Reshaping a minibinder against a histidine kinase

The target was a histidine kinase from Hahellaceae, or possibly one domain of it. Histidine kinases typically relay signals in bacteria by transferring phosphate groups.

Target sequence: MSSDDSLDKSLVDQCRSDANQLHELRNIVNAISMNTEVAKLKIENSQSSQEVFENLNRILNECKKFSSIVSLLRQQVDISDKTNQNSR

The starting design was a 91-residue minibinder: SLKEEFFKLAKKAKKNAESSDQEAFVELIEALFNSGKYGELLETINDTIEKFEKSPSSPALEEYLKNIKEIKKVAKKYIISEGLGHVIKNN

The site lay on the target's helices, where nonpolar Met34, Val38 and Leu41 were bordered by asparagines and charged residues, including Glu37, Arg58, Glu62 and Lys65. The binder faced it mainly with its second helix. All structures and binding outcomes here came from computation, and none was measured. Each step applied a pair of edits to the working design, the best one so far.

The first step combined L32M and E40R. The binder's Leu32 rested against the target's Leu41, while its Glu40 had no lasting contact. With these edits present, the binder's hold was predicted to tighten. Met32 only grazed Leu41, but Arg40 formed a salt bridge with the target's Glu37, which the binder's Leu28 now touched too. The binder's Ser35 lost its hydrogen bond to the target's Asn45. The new charge pairing seemed the likelier benefit, though it was not tested alone. Both edits entered the working design.

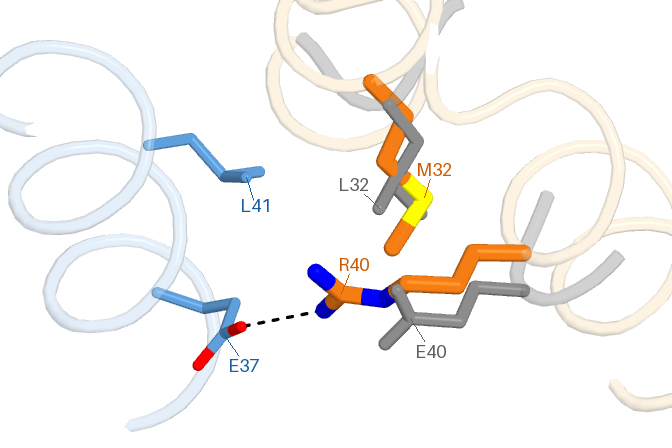
L32M and E40R near the target's Glu37 and Leu41, with old side chains in gray, new ones in orange and target residues in blue. These views use one predicted model apiece and draw its polar contacts as dashes; the discussion ignores those that don't recur across predictions.

Next came S35P and K37H. The binder's Ser35 brushed the target's Leu41 and Asn45, and its Lys37, in a loop, lay against Leu41. The binding call was a large predicted loss, and no reliable bound arrangement emerged. Proline may have distorted the helix, or histidine may have been a poor substitute for lysine's long, flexible chain.

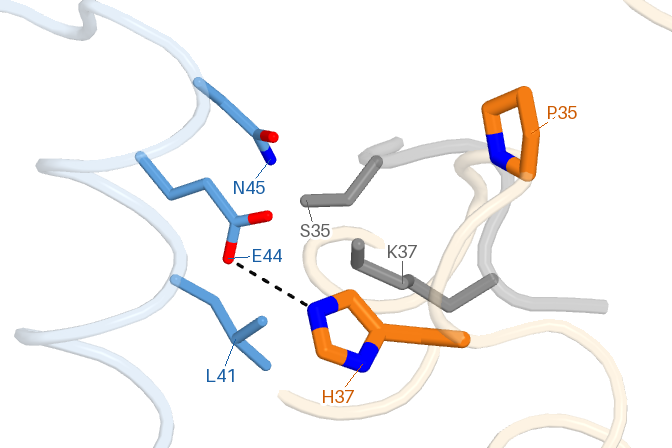
K37H and S35P beside the target's Leu41, Glu44 and Asn45.

Step three made E27N and K51T. The binder's Glu27 had a salt bridge to the target's Arg58, and its Lys51 just reached the target's Asn30. The edits loosened the modelled grip. The binder's new Asn27 only skimmed Val38 and Arg58, and Thr51 made no stable contact. Although the binder's Glu23 took over the bridge and its Ala24 met the target's Ala31, a short polar residue at 27 probably covered this surface poorly.

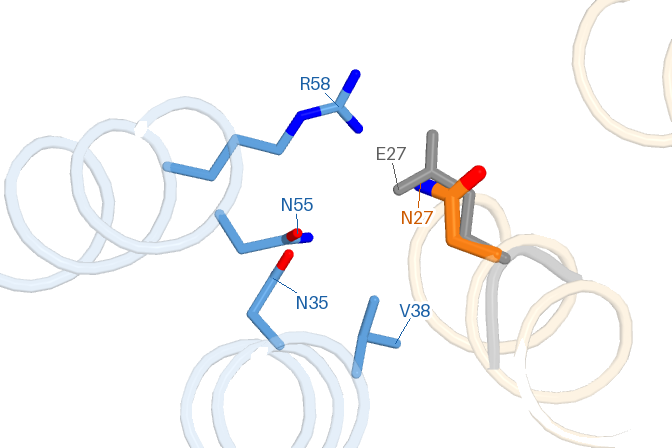
E27N with the target's Asn35, Val38, Asn55 and Arg58.

A31V and R40D followed. The binder's Ala31 nestled against the target's Val38 and Leu41, and its Arg40 paired with the target's Glu37. With these substitutions, the hold was expected to weaken. Val31 kept only Leu41, and Asp40 lost the bridge. The binder's Glu27 picked up contacts with the target's Val38, Lys42 and Asn55, apparently too little to offset the lost charge pair or the bulkier fit at 31.

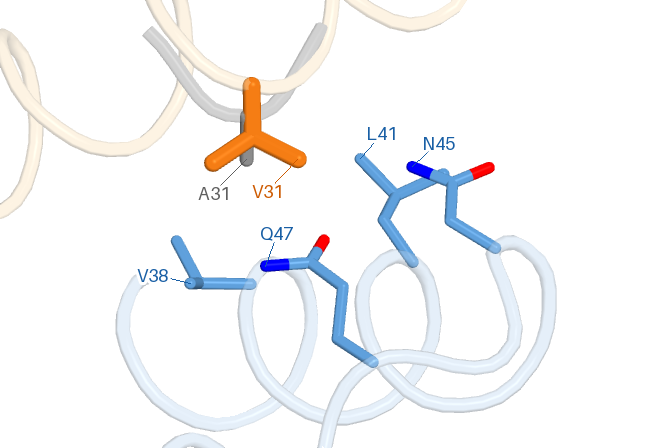
A31V among the target's Val38, Leu41, Asn45 and Gln47.

Step five paired K37T with R40D, changing the binder residues that touched the target's Leu41 and Glu37, respectively. The computed verdict was a large loss, with no dependable placement of the binder. Together the edits removed two positive charges and added a negative one near the target's Glu37 and Glu44, plausibly making a poor electrostatic match.

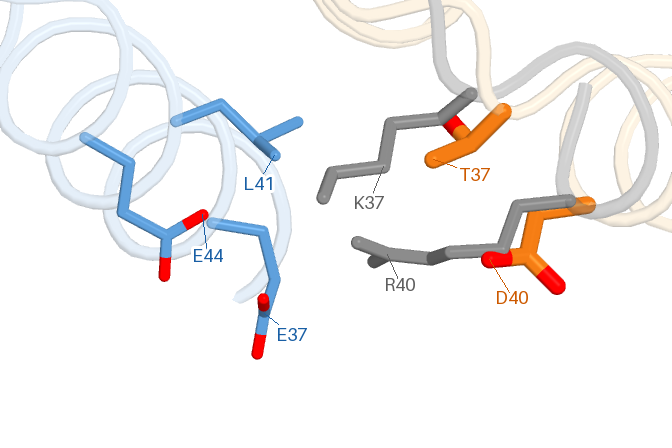
K37T and R40D near the target's Glu37, Leu41 and Glu44.

Then came A31W and K37E. The binder's Ala31 touched the target's Val38 and Leu41, and its Lys37 shared Leu41. The predicted grip became far looser, and the binder found no convincing position. Tryptophan was probably too large for alanine's space, while glutamate may have been repelled by the target's Glu44.

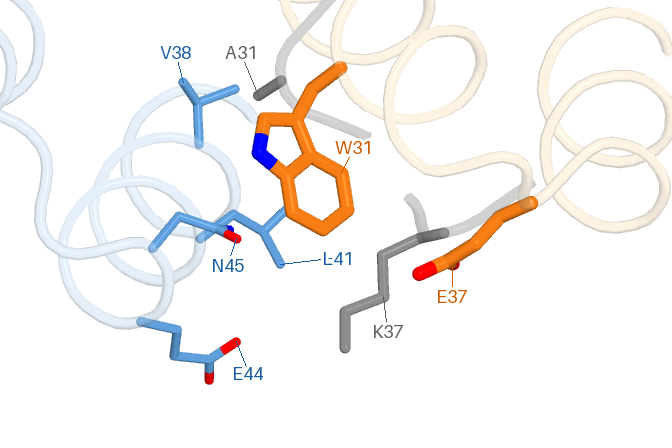
A31W and K37E with the target's Val38, Leu41, Glu44 and Asn45.

Step seven brought D21E and E27L. The binder's Asp21 lay against the target's Asn27, Asn30 and Ala31, and its Glu27 bridged to Arg58. With this pair, the hold was predicted to strengthen. The longer Glu21 stayed against both asparagines and added a hydrogen bond to Asn30. Leu27 packed against Arg58, whose chain offers some nonpolar surface, while the binder's Glu23 supplied the salt bridge and its Ala24 reached the target's Ala31. Arg58 thus had both packing and a charge partner, which may have helped alongside the hydrogen bond. Both edits joined the working design.

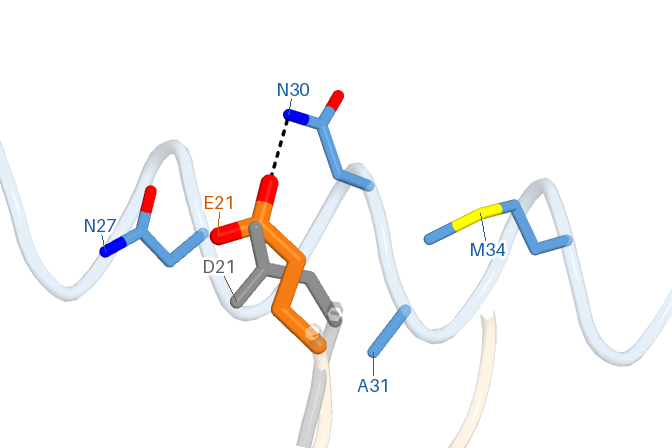
D21E beside the target's Asn27, Asn30, Ala31 and Met34.

E23R and A31W came next. The binder's Glu23 now paired with the target's Arg58, and its Ala31 still sat against Val38 and Leu41. The binding prediction was a steep loss, without a trustworthy model of the complex. Arginine facing arginine could have repelled, and tryptophan could again have crowded the interface.

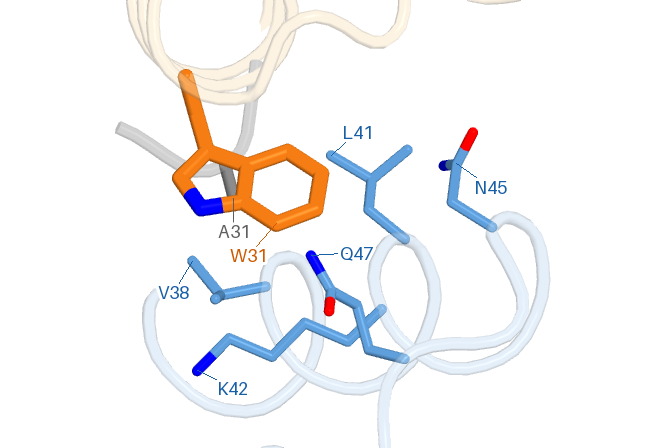
A31W near the target's Val38, Leu41, Lys42 and Asn45.

Step nine tried E21L and L27I. The binder's Glu21 touched the target's Asn27 and hydrogen-bonded to Asn30, while its Leu27 leaned on Arg58. The changes greatly weakened the computed grip. Leu21 touched both asparagines and Met34 but could not form the hydrogen bond, and Ile27 reached Val38 as well as Arg58. The extra nonpolar contact seemingly did not pay for putting a greasy side chain against polar amides.

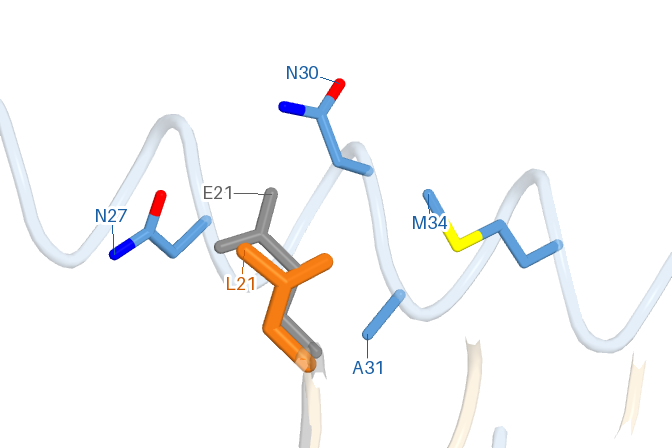
E21L with the target's Asn27, Asn30, Ala31 and Met34.

The following step joined E23K and F25Y. The binder's Glu23 bridged to the target's Arg58, and its Phe25 rested on Met34. With both in place, the hold was expected to loosen sharply. Tyr25 kept the Met34 contact, but Lys23 put a positive charge close to Arg58. Turning attraction into repulsion was the more obvious explanation, although tyrosine's hydroxyl could have contributed.

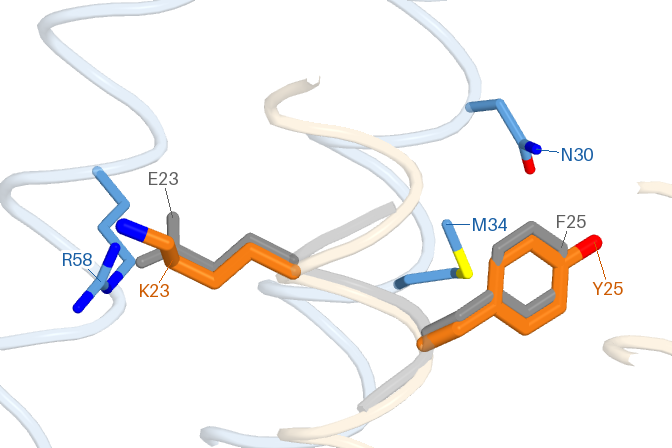
F25Y and E23K near the target's Asn30, Met34 and Arg58.

Step eleven made F25V and L28M. The binder's Phe25 and Leu28 both met the target's Met34, with Leu28 also touching Glu37 and Val38. The modelled outcome was a loss of binding. Both replacements kept the same partners, and the binder's Glu21 gained Met34, so the contacts did not explain the decline.

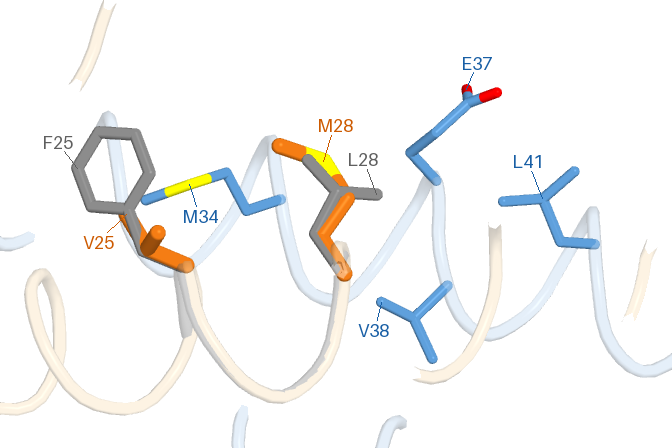
L28M and F25V against the target's Met34, Glu37, Val38 and Leu41.

E21S and E23I then changed the binder glutamates that engaged the target's Asn27 and Asn30 on one side and Arg58 on the other. The predicted grip slackened. Ser21 touched only Asn27, and Ile23 hardly reached Arg58. Serine was presumably too short for the hydrogen bond, and isoleucine had no charge to sustain the bridge.

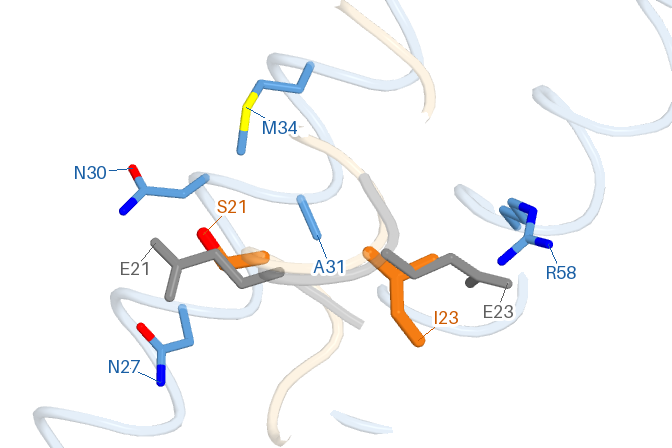
E21S and E23I with the target's Asn27, Asn30 and Arg58.

Step thirteen combined S20H and S35A. The binder's Ser20 hydrogen-bonded to the target's Glu62 and Lys65, while its Ser35 lightly touched Leu41 and Asn45. With these edits, the computed hold weakened. Ala35 was as peripheral as the serine had been, and His20 packed and bonded with Glu62 but lost Lys65. A small hydroxyl, able to both donate and accept hydrogen bonds, probably suited that oppositely charged pair better.

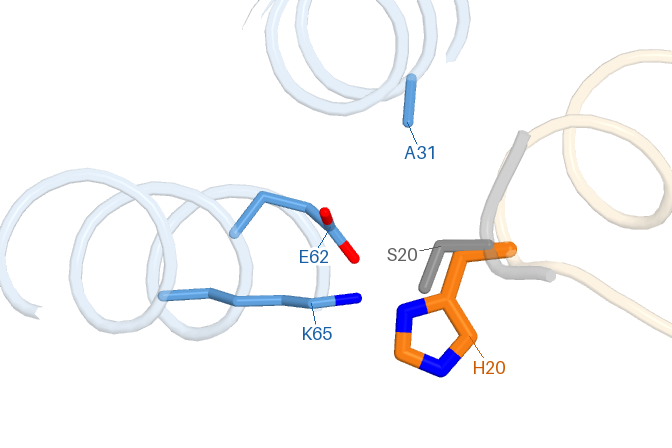
S20H near the target's Ala31, Glu62 and Lys65.

Next were A24L and L27E. The binder's Ala24 fitted against the target's Ala31 and Met34, and its Leu27 against Arg58. The binding call was a heavy predicted loss. Leu24 touched the target's Met34 and Asn35, and Glu27 regained its bridge to Arg58. The binder's Ser35 bonded to the backbone of the target's Leu41, and its Lys37 paired with Glu44. At the other end, however, the binder's Ser20 lost its hydrogen bonds and its Glu21 left the target's Asn27, suggesting that the bulkier Leu24 had levered that end away.

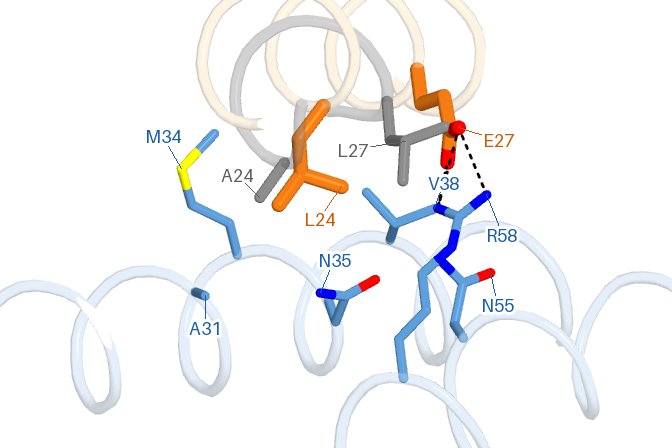
A24L and L27E among the target's Ala31, Met34, Asn35 and Arg58.

Step fifteen introduced E23H and L28G. The binder's Glu23 paired with the target's Arg58, and its Leu28 spanned Met34, Glu37 and Val38. The alteration loosened the expected grip. His23 made only glancing contact with Arg58, as did Gly28 with Met34 and Val38. Losing the bridge and hollowing out the nonpolar center were both plausible causes.

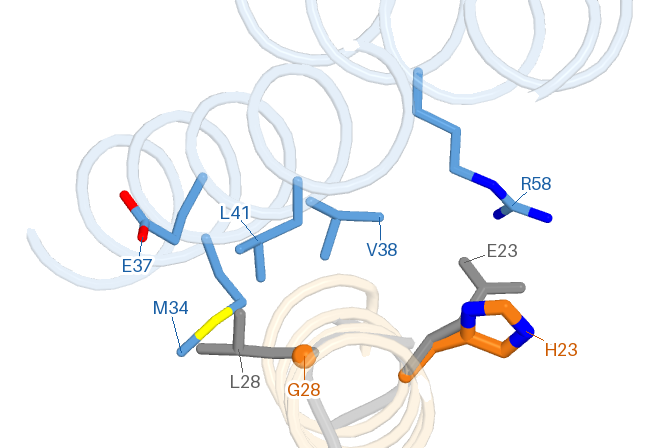
L28G and E23H with the target's Met34, Glu37, Val38 and Arg58.

L28R and A31E followed. The binder's Leu28 covered the target's Met34, Glu37 and Val38, and its Ala31 met Val38 and Leu41. With these present, the hold was predicted to become much weaker, and no credible binding geometry was found. Burying charged groups against a largely nonpolar patch was probably too costly.

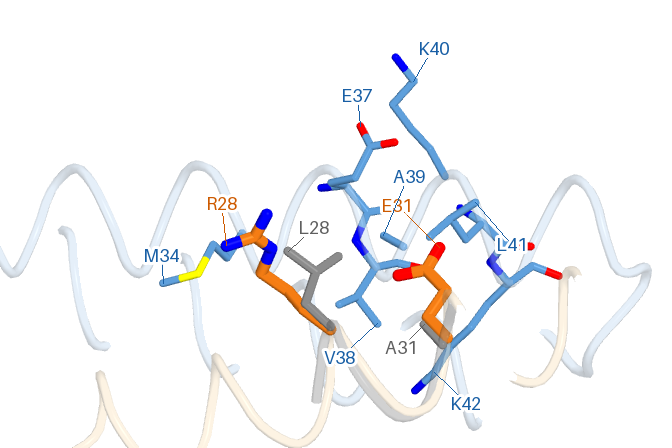
L28R and A31E, overlaid on the earlier design's pose, near the target's Met34, Glu37, Val38 and Leu41.

Step seventeen paired E21L with K37R. The binder's Glu21 touched the target's Asn27 and bonded to Asn30, and its Lys37 lay on Leu41. The computed result was a large loss of binding. Arg37 traded Leu41 for a salt bridge to the target's Glu44. Leu21 touched the target's Asn27, Asn30, Ala31 and Met34, again without a hydrogen bond. Both designs with Leu21 had fared much worse, which pointed to that edit without isolating it.

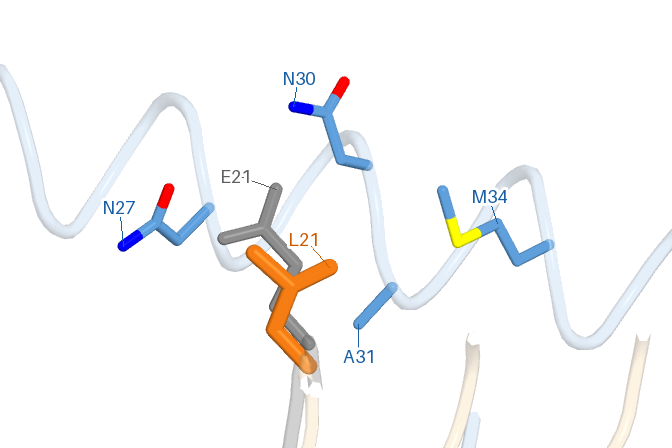
E21L against the target's Asn27, Asn30, Ala31 and Met34.

The best design overall was therefore the one from step seven, carrying D21E, E27L, L32M and E40R. It was predicted to bind far better than the start, with a confidently modelled interface.

Its sequence was: SLKEEFFKLAKKAKKNAESSEQEAFVLLIEAMFNSGKYGRLLETINDTIEKFEKSPSSPALEEYLKNIKEIKKVAKKYIISEGLGHVIKNN

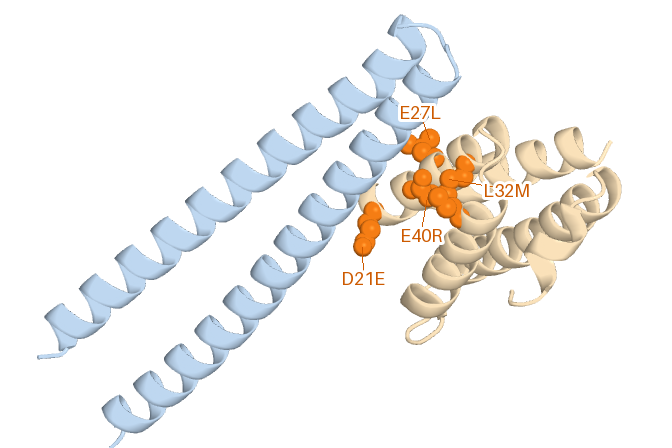
The whole final complex, with the target in pale blue, the binder in pale orange and side chains that differ from the start as orange spheres.

For this target, the predictions favored a closely fitted nonpolar center. The binder's Phe25 and Leu28 covered the target's Met34, with Leu28 extending to Val38. Small alanines at binder positions 24 and 31 allowed a close approach, and the loop's Lys37 lay against the target's Leu41. Around that center, they favored matched polar partners: the binder's Ser20 for the target's Glu62 and Lys65, Glu21 for Asn30, Arg40 for Glu37, and Glu23 for Arg58, with Leu27 packed alongside.

Because edits came in pairs, individual preferences remained inferences. Still, the predictions argued against bulk at binder positions 24 and 31, charge or a cavity in the center, leucine at 21, positive charge at 23, negative charge at 37 or 40, and proline in the binding helix.